Designing an antibody against a UPF0033 domain-containing protein

The target is a UPF0033 domain-containing protein from Bacteroidales: MTLIDTKGQLCPAPLILAKKGIQEAAQGEEIEILTDNETSFHNLKNYLKELKLTPTITKQENVHILKLYKTDTLVDELNPASFCETPIKPTYVVAIKSEFMGTGDDEIGHLLMEAFLDSLLESDKLPSAILLYNSGVKIALKETVTARSLQELENIGVPIYACGKCLEYYNVKEMIAVGMISNMFSITKLLTEAGHVIYP

The starting antibody Fv, numbered sequentially along each chain, is: VH: EVQLLESGGGLVQPGGSLRLSCAASGITFGRRTDMYWVRQAPGKGLEWIGSITFTKYALTYYADSAKGRFTISRDNSKNTLYLQMNSLRAEDTAVYYCARSDKERYYGMDLWGQGTLVTVSS VL: DIQMTQSPSSLSASVGDRVTITCQASESVSSSWFAWYQQKPGKAPKLLIYRASSLESGVPSRFSGSGSGTDFTLTISSLQPEDFATYYCQQIWDLKTQTATFGGGTKVEIK

The two are predicted to dock like this:
Amino acid sequence: MTLIDTKGQLCPAPLILAKKGIQEAAQGEEIEILTDNETSFHNLKNYLKELKLTPTITKQENVHILKLYKTDTLVDELNPASFCETPIKPTYVVAIKSEFMGTGDDEIGHLLMEAFLDSLLESDKLPSAILLYNSGVKIALKETVTARSLQELENIGVPIYACGKCLEYYNVKEMIAVGMISNMFSITKLLTEAGHVIYP
Amino acid sequence: EVQLLESGGGLVQPGGSLRLSCAASGITFGRRTDMYWVRQAPGKGLEWIGSITFTKYALTYYADSAKGRFTISRDNSKNTLYLQMNSLRAEDTAVYYCARSDKERYYGMDLWGQGTLVTVSS
Amino acid sequence: DIQMTQSPSSLSASVGDRVTITCQASESVSSSWFAWYQQKPGKAPKLLIYRASSLESGVPSRFSGSGSGTDFTLTISSLQPEDFATYYCQQIWDLKTQTATFGGGTKVEIK
Repeated sequence: MTLIDTKGQLCPAPLILAKKGIQEAAQGEEIEILTDNETSFHNLKNYLKELKLTPTITKQENVHILKLYKTDTLVDELNPASFCETPIKPTYVVAIKSEFMGTGDDEIGHLLMEAFLDSLLESDKLPSAILLYNSGVKIALKETVTARSLQELENIGVPIYACGKCLEYYNVKEMIAVGMISNMFSITKLLTEAGHVIYP
Repeated sequence: EVQLLESGGGLVQPGGSLRLSCAASGITFGRRTDMYWVRQAPGKGLEWIGSITFTKYALTYYADSAKGRFTISRDNSKNTLYLQMNSLRAEDTAVYYCARSDKERYYGMDLWGQGTLVTVSS
Repeated sequence: DIQMTQSPSSLSASVGDRVTITCQASESVSSSWFAWYQQKPGKAPKLLIYRASSLESGVPSRFSGSGSGTDFTLTISSLQPEDFATYYCQQIWDLKTQTATFGGGTKVEIK
């Protein structure tokens, strides 16, 4: 029997540990996965479903127990980190039209934008994309504090798109440090196809 | 009082392993506090070893000298940062510091522990 | 990776002297992620300057930082006895590699 204890762990660790344990188990071996988190439990279920593994599920106190047997599995074909979202959550896009959050004093607007991006990094629900246009492209420049927050978001799988014409207008195209240079056709498509759009 | 205190240093043979701990008091991990390990060989300068970000994603980054041998982790319930060091070499002999960066107030390593000595020798 | 070159590696100075220490990065670094530290023998480093030019709380106003891009400077306007120490520059976040780098250090000694 292979025991995969993911108690106290948050995404993507439970899914990575599950992949490793399933890869290491012998054909026909019993595998038991423990999790104490409802989100991890749902993500593990979805991951196992895509691997065509059907666990027997029980719960003891606050711990979900998923029992299964190693079969012919294609474990290497799936990225477990891609299962770190609930399948029911609607997608949303963040559209940043200004280097300032809201309207008013520029100094507080800068501080609010910094805080907003850092708050996204702590959120359970990540945007499917972040779009930068007009003076919003300035938050991705190498001299900015916000560029690091955007880099961290990109590192966890949130694509960042910056309007190329806006970068040219402000004469900062060579200063961009984070994200991909895009155009208004592509940005418009992302806006119109989003389930929800947030304008900070 | 806000403090970081390293422990777990000592003498170890080449090829051995050692786990360092950094206990924090007066701060709460996972709330806008990036954590770092920095070492200093006797008579030498400071060398950044690795970082762990404050978010629940806890992304880790390593210097080339540490990649594949050292692992940073944290336990927010114990308010403790760890450095697991494997395959130790003589050149890993150093004082090891933990440090933090408070993203809401500062963007440097504004709080340091006192350090713990690791000696890798036959 | 970004290389940080401090100059000079050591210097001798008298109390009251103006001291200038430079740090050159191998490529442009963000001022937002640039810091200076002081370290006395047997002690942990102490943050002096963050964001290239902002003075950490409790640090005397004789310390100042300046620079951007690849060239940064720490200045002590009138050296005091407690300022004899080793000074390190640092970039704390390389946007390309997410690594940090310290300079080699500058030892300031009494003349």

Every structure and every effect on binding described here comes from computation, not experiment.

What does VH Lys103→Arg do in CDR-H3? It is predicted to be harmless but no help, so the starting design remains the running best. Both side chains form salt bridges with the target's Asp118 and Glu152, and both sit near the like charge of its Arg148. Either positive residue seems able to do this job.

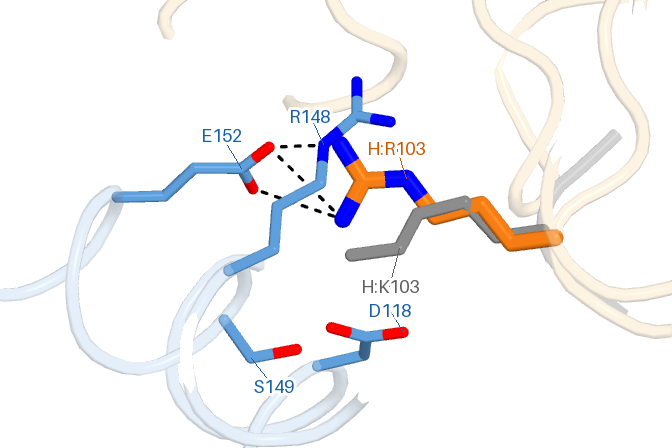
VH Lys103→Arg near target Asp118, Arg148 and Glu152, with the old side chain gray, the new one orange and target residues blue. The close-ups each come from a single predicted structure, whose polar contacts are dashed; the text follows the consensus of the predictions, so the two can differ.

How does VL Trp33→Gln, in CDR-L1, fare? The calculation strongly favors it, and it becomes the running best. The tryptophan lay against target Val145 and Arg148, whereas glutamine gives up Val145 and adds a hydrogen bond to Arg148. Elsewhere, VH Arg32 gains a salt bridge with target Glu122 and VH Tyr57 reaches target Leu126, so the benefit may extend beyond the new bond.

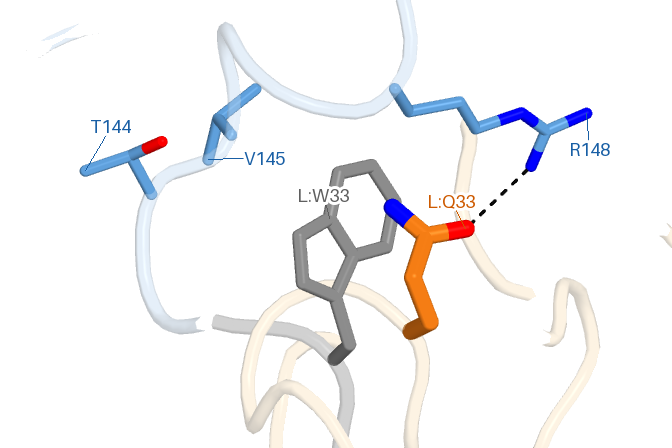
VL Trp33→Gln beside target Val145 and Arg148.

What comes of VH Arg32→Gln/Tyr107→Arg together with VL Ser31→Asn/Ile92→Val? This design ranks far worse than the running best and is dropped. In CDR-H1, VH Arg32 had a salt bridge to target Glu122 and a hydrogen bond to Ser119. In CDR-H3, VH Tyr107 rested on target Val145 and Arg148, while VL Ser31 hydrogen-bonded to target Glu143. None of their replacements holds a lasting contact, and VL position 92 only grazes the target either way. The blame cannot be assigned to one substitution.

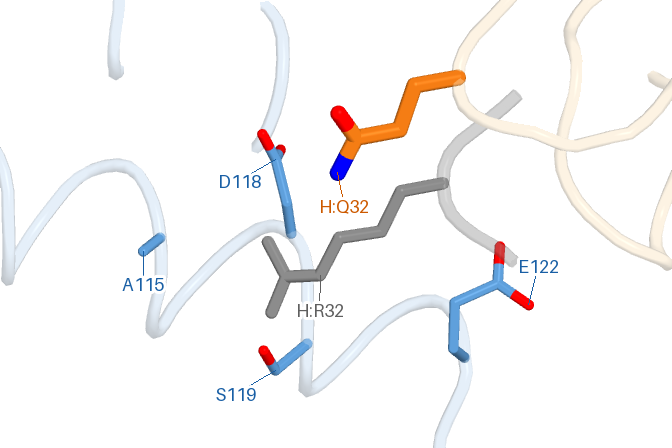
VH Arg32→Gln near target Asp118, Ser119 and Glu122.

And VH Tyr57→Asn with VL Val29→His/Ser31→Asn/Leu95→Tyr? The set is predicted to destabilize the complex greatly and is not kept. The binder shifts, and VL His29 and Asn31 fail to engage target Glu143. In CDR-L3, VL Tyr95 reaches target Ala177 but loses leucine's contacts with Ala147 and Arg148. In CDR-H2, VH Asn57 keeps only Ile156 of the target surface that tyrosine covered. Any of these losses could contribute.

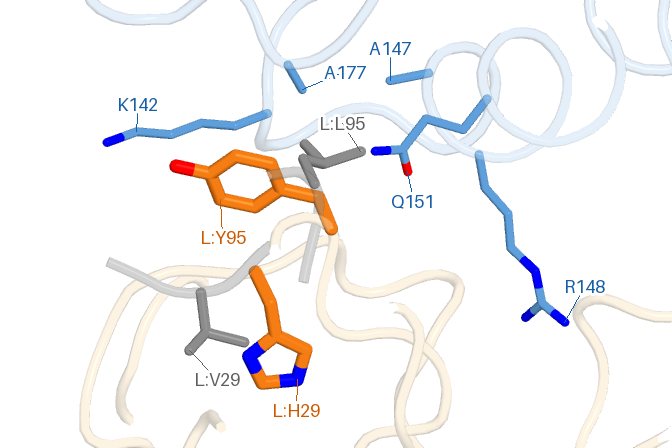
VL Leu95→Tyr and Val29→His, with target Lys142, Ala147, Arg148 and Ala177.

What about VH Tyr57→His by itself? It ranks worse, so tyrosine stays. The larger ring spans target Pro12, Ala13, Leu126 and Ile156, while histidine touches only Ile156. In this setting, the smaller, more polar ring probably covers too little of that nonpolar surface.

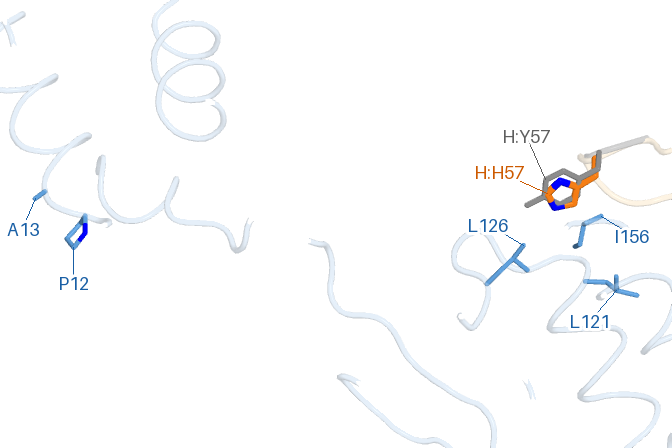
VH Tyr57→His with target Pro12, Ala13, Leu126 and Ile156.

What happens with VL Trp93→Leu in CDR-L3? It is predicted to be very harmful and is discarded. Tryptophan lies across target Arg148, Gln151 and Glu152, where a broad, flat ring suits the long side chains of a helix face. With leucine, the calculation cannot place the binder reliably, which suggests that the ring is an anchor.

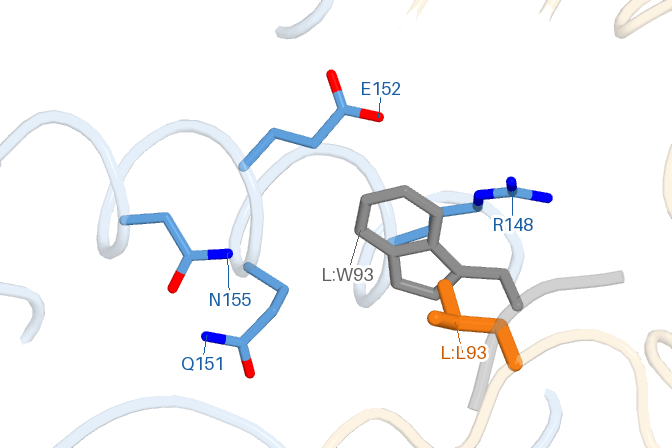
VL Trp93→Leu beside target Arg148, Gln151 and Glu152.

How does VH Tyr106→Gly, in CDR-H3, compare? The calculation disfavors it, and the running best stands. Neither residue has a persistent target contact here, so direct contacts do not explain the result. Glycine may loosen the loop, and among other rearrangements VH Arg32 loses its salt bridge to target Glu122.

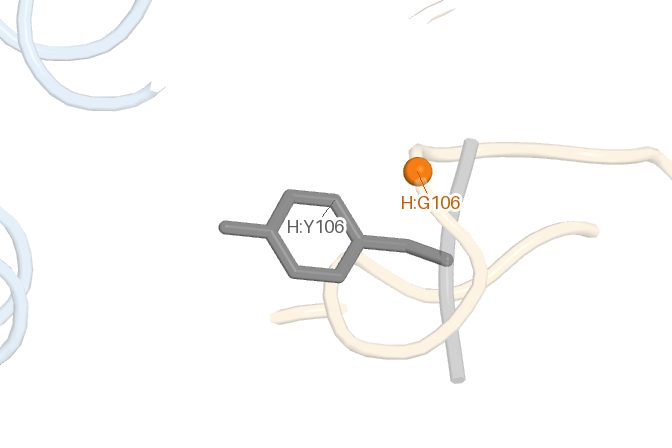
VH Tyr106→Gly, with the old binder laid onto the new pose and no target residue close enough to draw.

What is the effect of VL Ser30→Ala in CDR-L1? The design ranks about level with the running best and is not adopted. Serine hydrogen-bonds to the backbone of target Lys142, whereas alanine, lacking the hydroxyl, just brushes Lys142 and Glu143. That bond appears dispensable, perhaps because water can satisfy the same groups.

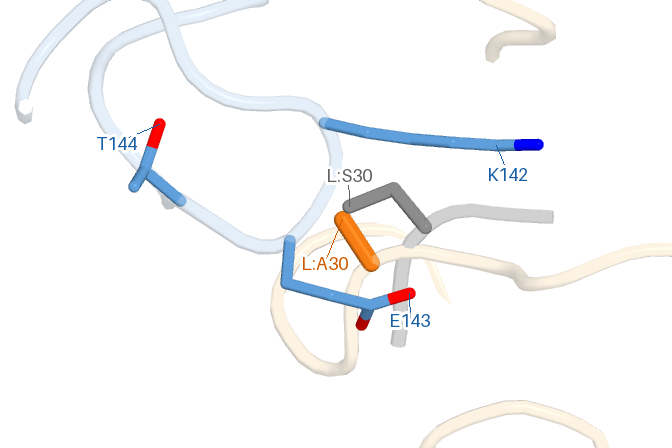
VL Ser30→Ala next to target Lys142 and Glu143.

Where does VL Gln98→Val, in CDR-L3, land? It ranks far worse and is set aside. Glutamine rests against target Gln151 and hydrogen-bonds to it, but short, nonpolar valine only skims Gln151 and Asn155. VL Trp93 and the backbone of VL Leu95 pick up bonds to Gln151, apparently without making up for the lost reach and polarity.

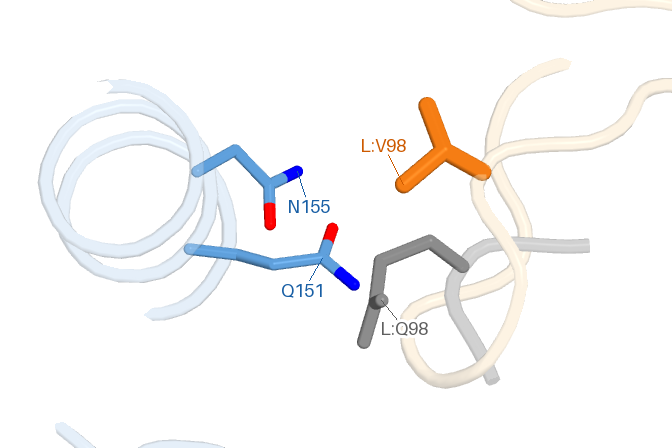
VL Gln98→Val facing target Gln151 and Asn155.

What does VL Leu95→Phe bring? It is predicted to stabilize the complex, giving a new running best that also carries VL Gln33. Phenylalanine keeps leucine's contacts with target Lys142, Ala147, Arg148 and Gln151, extends to Ala177, and hydrogen-bonds to Gln151 through its backbone. Nearby, VL Ser32 gains bonds to the backbone of target Glu143 and Thr144. The ring seems to fill this site more completely.

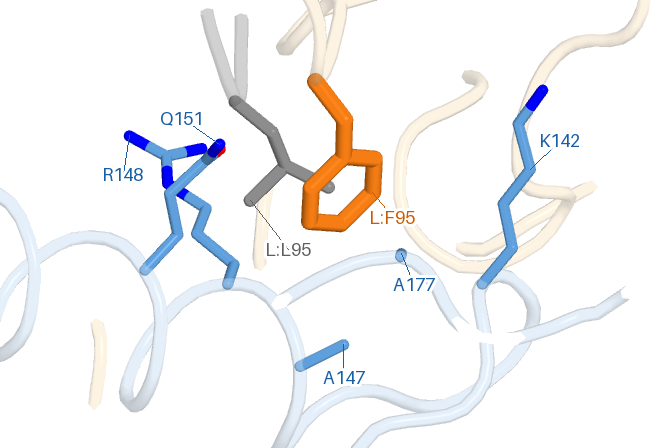
VL Leu95→Phe among target Lys142, Ala147, Arg148, Gln151 and Ala177.

And VL Phe95→Trp at the same site? The calculation strongly disfavors it, so phenylalanine stays. Tryptophan still reaches target Lys142 and Ala177 but comes away from Ala147 and Arg148. The binder shifts, and the framework residue VH Tyr61 loses its hydrogen bond to target Asn155. The double ring is probably too bulky to sit as phenylalanine does.

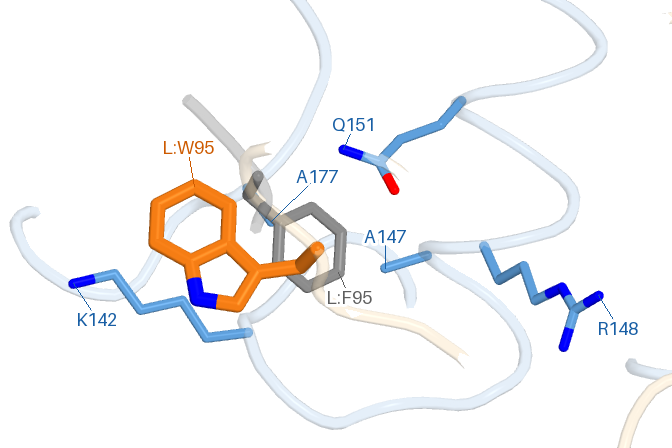
VL Phe95→Trp with target Lys142, Ala147, Arg148 and Ala177.

How does VH Ala58→Leu, in CDR-H2, turn out? It is predicted to be roughly neutral and is not carried forward. Alanine has no regular partner on the target, and leucine makes only glancing contact with target Gln9. The added bulk seems to find little to bury at this edge.

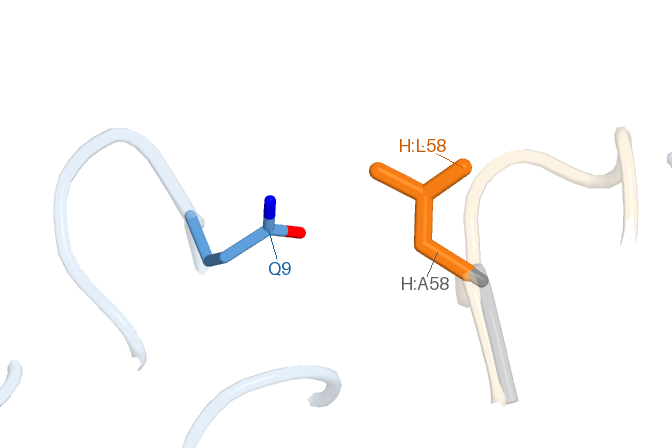
VH Ala58→Leu near target Gln9, with the old binder laid onto the new pose.

What follows from VH Asp34→Pro/Thr60→Ser/Tyr107→Trp plus VL Phe95→Tyr? The combination is predicted to be very harmful, leaving the running best unchanged. Proline removes the CDR-H1 salt bridge between VH Asp34 and target Arg148. VH Trp107 keeps target Val145 but not Arg148, and VH Ser60 hardly meets the target. VL Tyr95 again misses target Ala147 and Arg148. Weakened contact with Arg148 is a common thread, though no substitution is isolated.

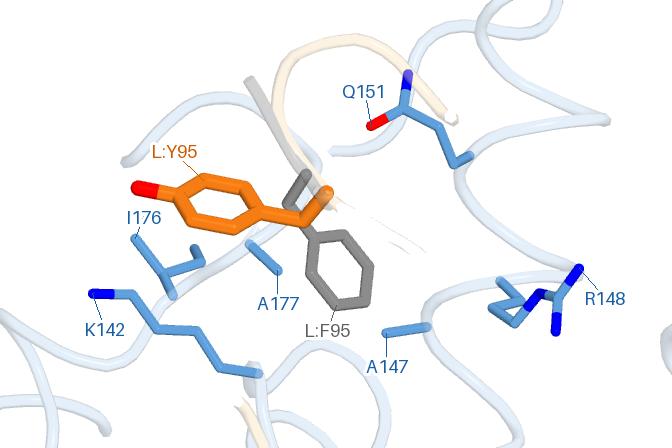
VL Phe95→Tyr with target Lys142, Ala147, Arg148 and Ala177.

What does VH Lys103→Arg do now that VL Gln33 and Phe95 are present? It ranks about the same as the running best, so lysine stays. Here lysine forms a salt bridge only with target Glu152, while arginine also reaches Asp118. Meanwhile VH Arg32 loses its hydrogen bond to target Ser119, which may offset the gain.

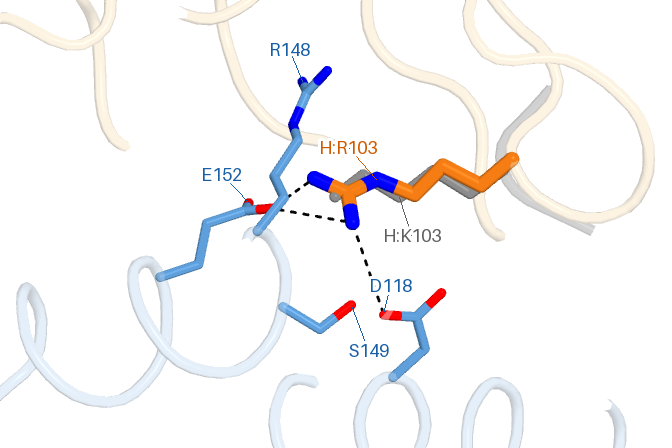
VH Lys103→Arg near target Asp118, Arg148 and Glu152.

And what of VH Arg31→Ser/Tyr57→His/Lys103→Arg with VL Gln33→Trp? Together they are favored by the calculation and become the running best. VH Arg103 bridges target Asp118 and Glu152, leans on Arg148 and hydrogen-bonds to Ser149. VH His57 now touches target Leu126 as well as Ile156, and bonds to the Ser123 backbone. VH Ser31 gives up only a faint contact with target Glu122. VL Trp33 loses glutamine's hydrogen bond to target Arg148, but VH Tyr36 gains one, and VH Thr53 bonds to target Glu152.

On their own, VH His57 ranked worse, VH Arg103 made little difference, and VL Trp33 ranked far below glutamine. VH Ser31 was never tried alone. The substitutions therefore seem to depend on their surroundings, and none can take sole credit.

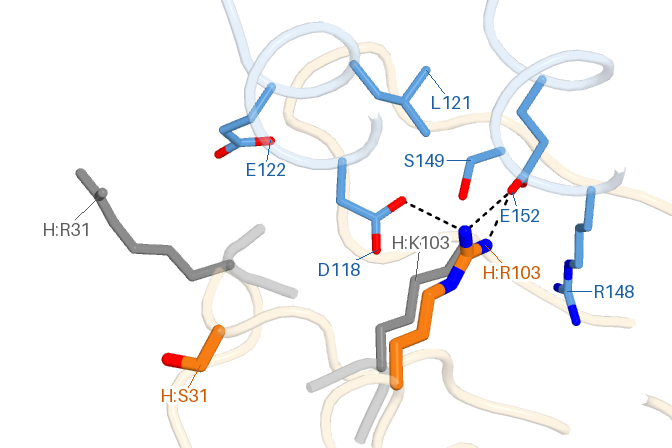
VH Lys103→Arg and Arg31→Ser, with target Asp118, Glu122, Arg148, Ser149 and Glu152.

This design is the best overall, ranking far better than the start, with a confidently predicted interface. Its net changes are VH Arg31→Ser/Tyr57→His/Lys103→Arg and VL Leu95→Phe, and its sequence is: VH: EVQLLESGGGLVQPGGSLRLSCAASGITFGSRTDMYWVRQAPGKGLEWIGSITFTKHALTYYADSAKGRFTISRDNSKNTLYLQMNSLRAEDTAVYYCARSDRERYYGMDLWGQGTLVTVSS VL: DIQMTQSPSSLSASVGDRVTITCQASESVSSSWFAWYQQKPGKAPKLLIYRASSLESGVPSRFSGSGSGTDFTLTISSLQPEDFATYYCQQIWDFKTQTATFGGGTKVEIK

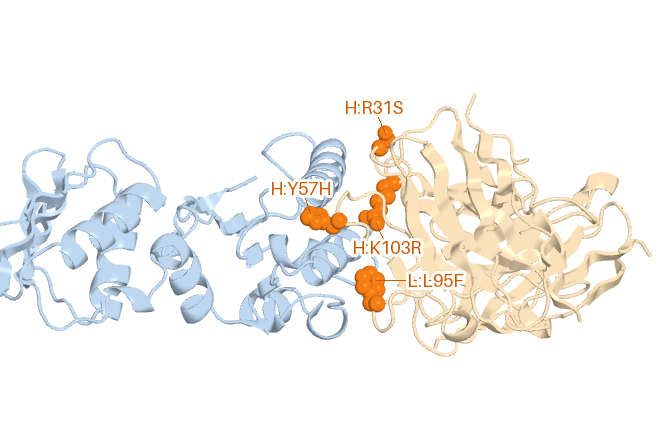
The final complex, with the target pale blue, the binder pale orange and side chains that differ from the start as orange spheres.

The predictions favor a binder built around the target helix bearing Arg148, Gln151 and Glu152. They favor a broad tryptophan ring at VL 93, a long polar glutamine at VL 98, and phenylalanine at VL 95 to fill the site between target Lys142, Ala147 and Ala177. The modelled charge pairing puts aspartate at VH 34 against target Arg148, with arginine at VH 32 and lysine or arginine at VH 103 facing the target's acidic residues. VL 33 and VH 57 depend on context: glutamine and tyrosine rank better in single comparisons, yet tryptophan and histidine appear in the best combination.

The predictions argue against leucine at VL 93, valine at VL 98, glycine at VH 106 and tryptophan at VL 95. Tyrosine at VL 95 is also suspect, though it was only tried alongside other changes. Sets of substitutions that strip contacts from target Arg148 rank poorly, while the changes tried at VL 30 and VH 58 make little predicted difference.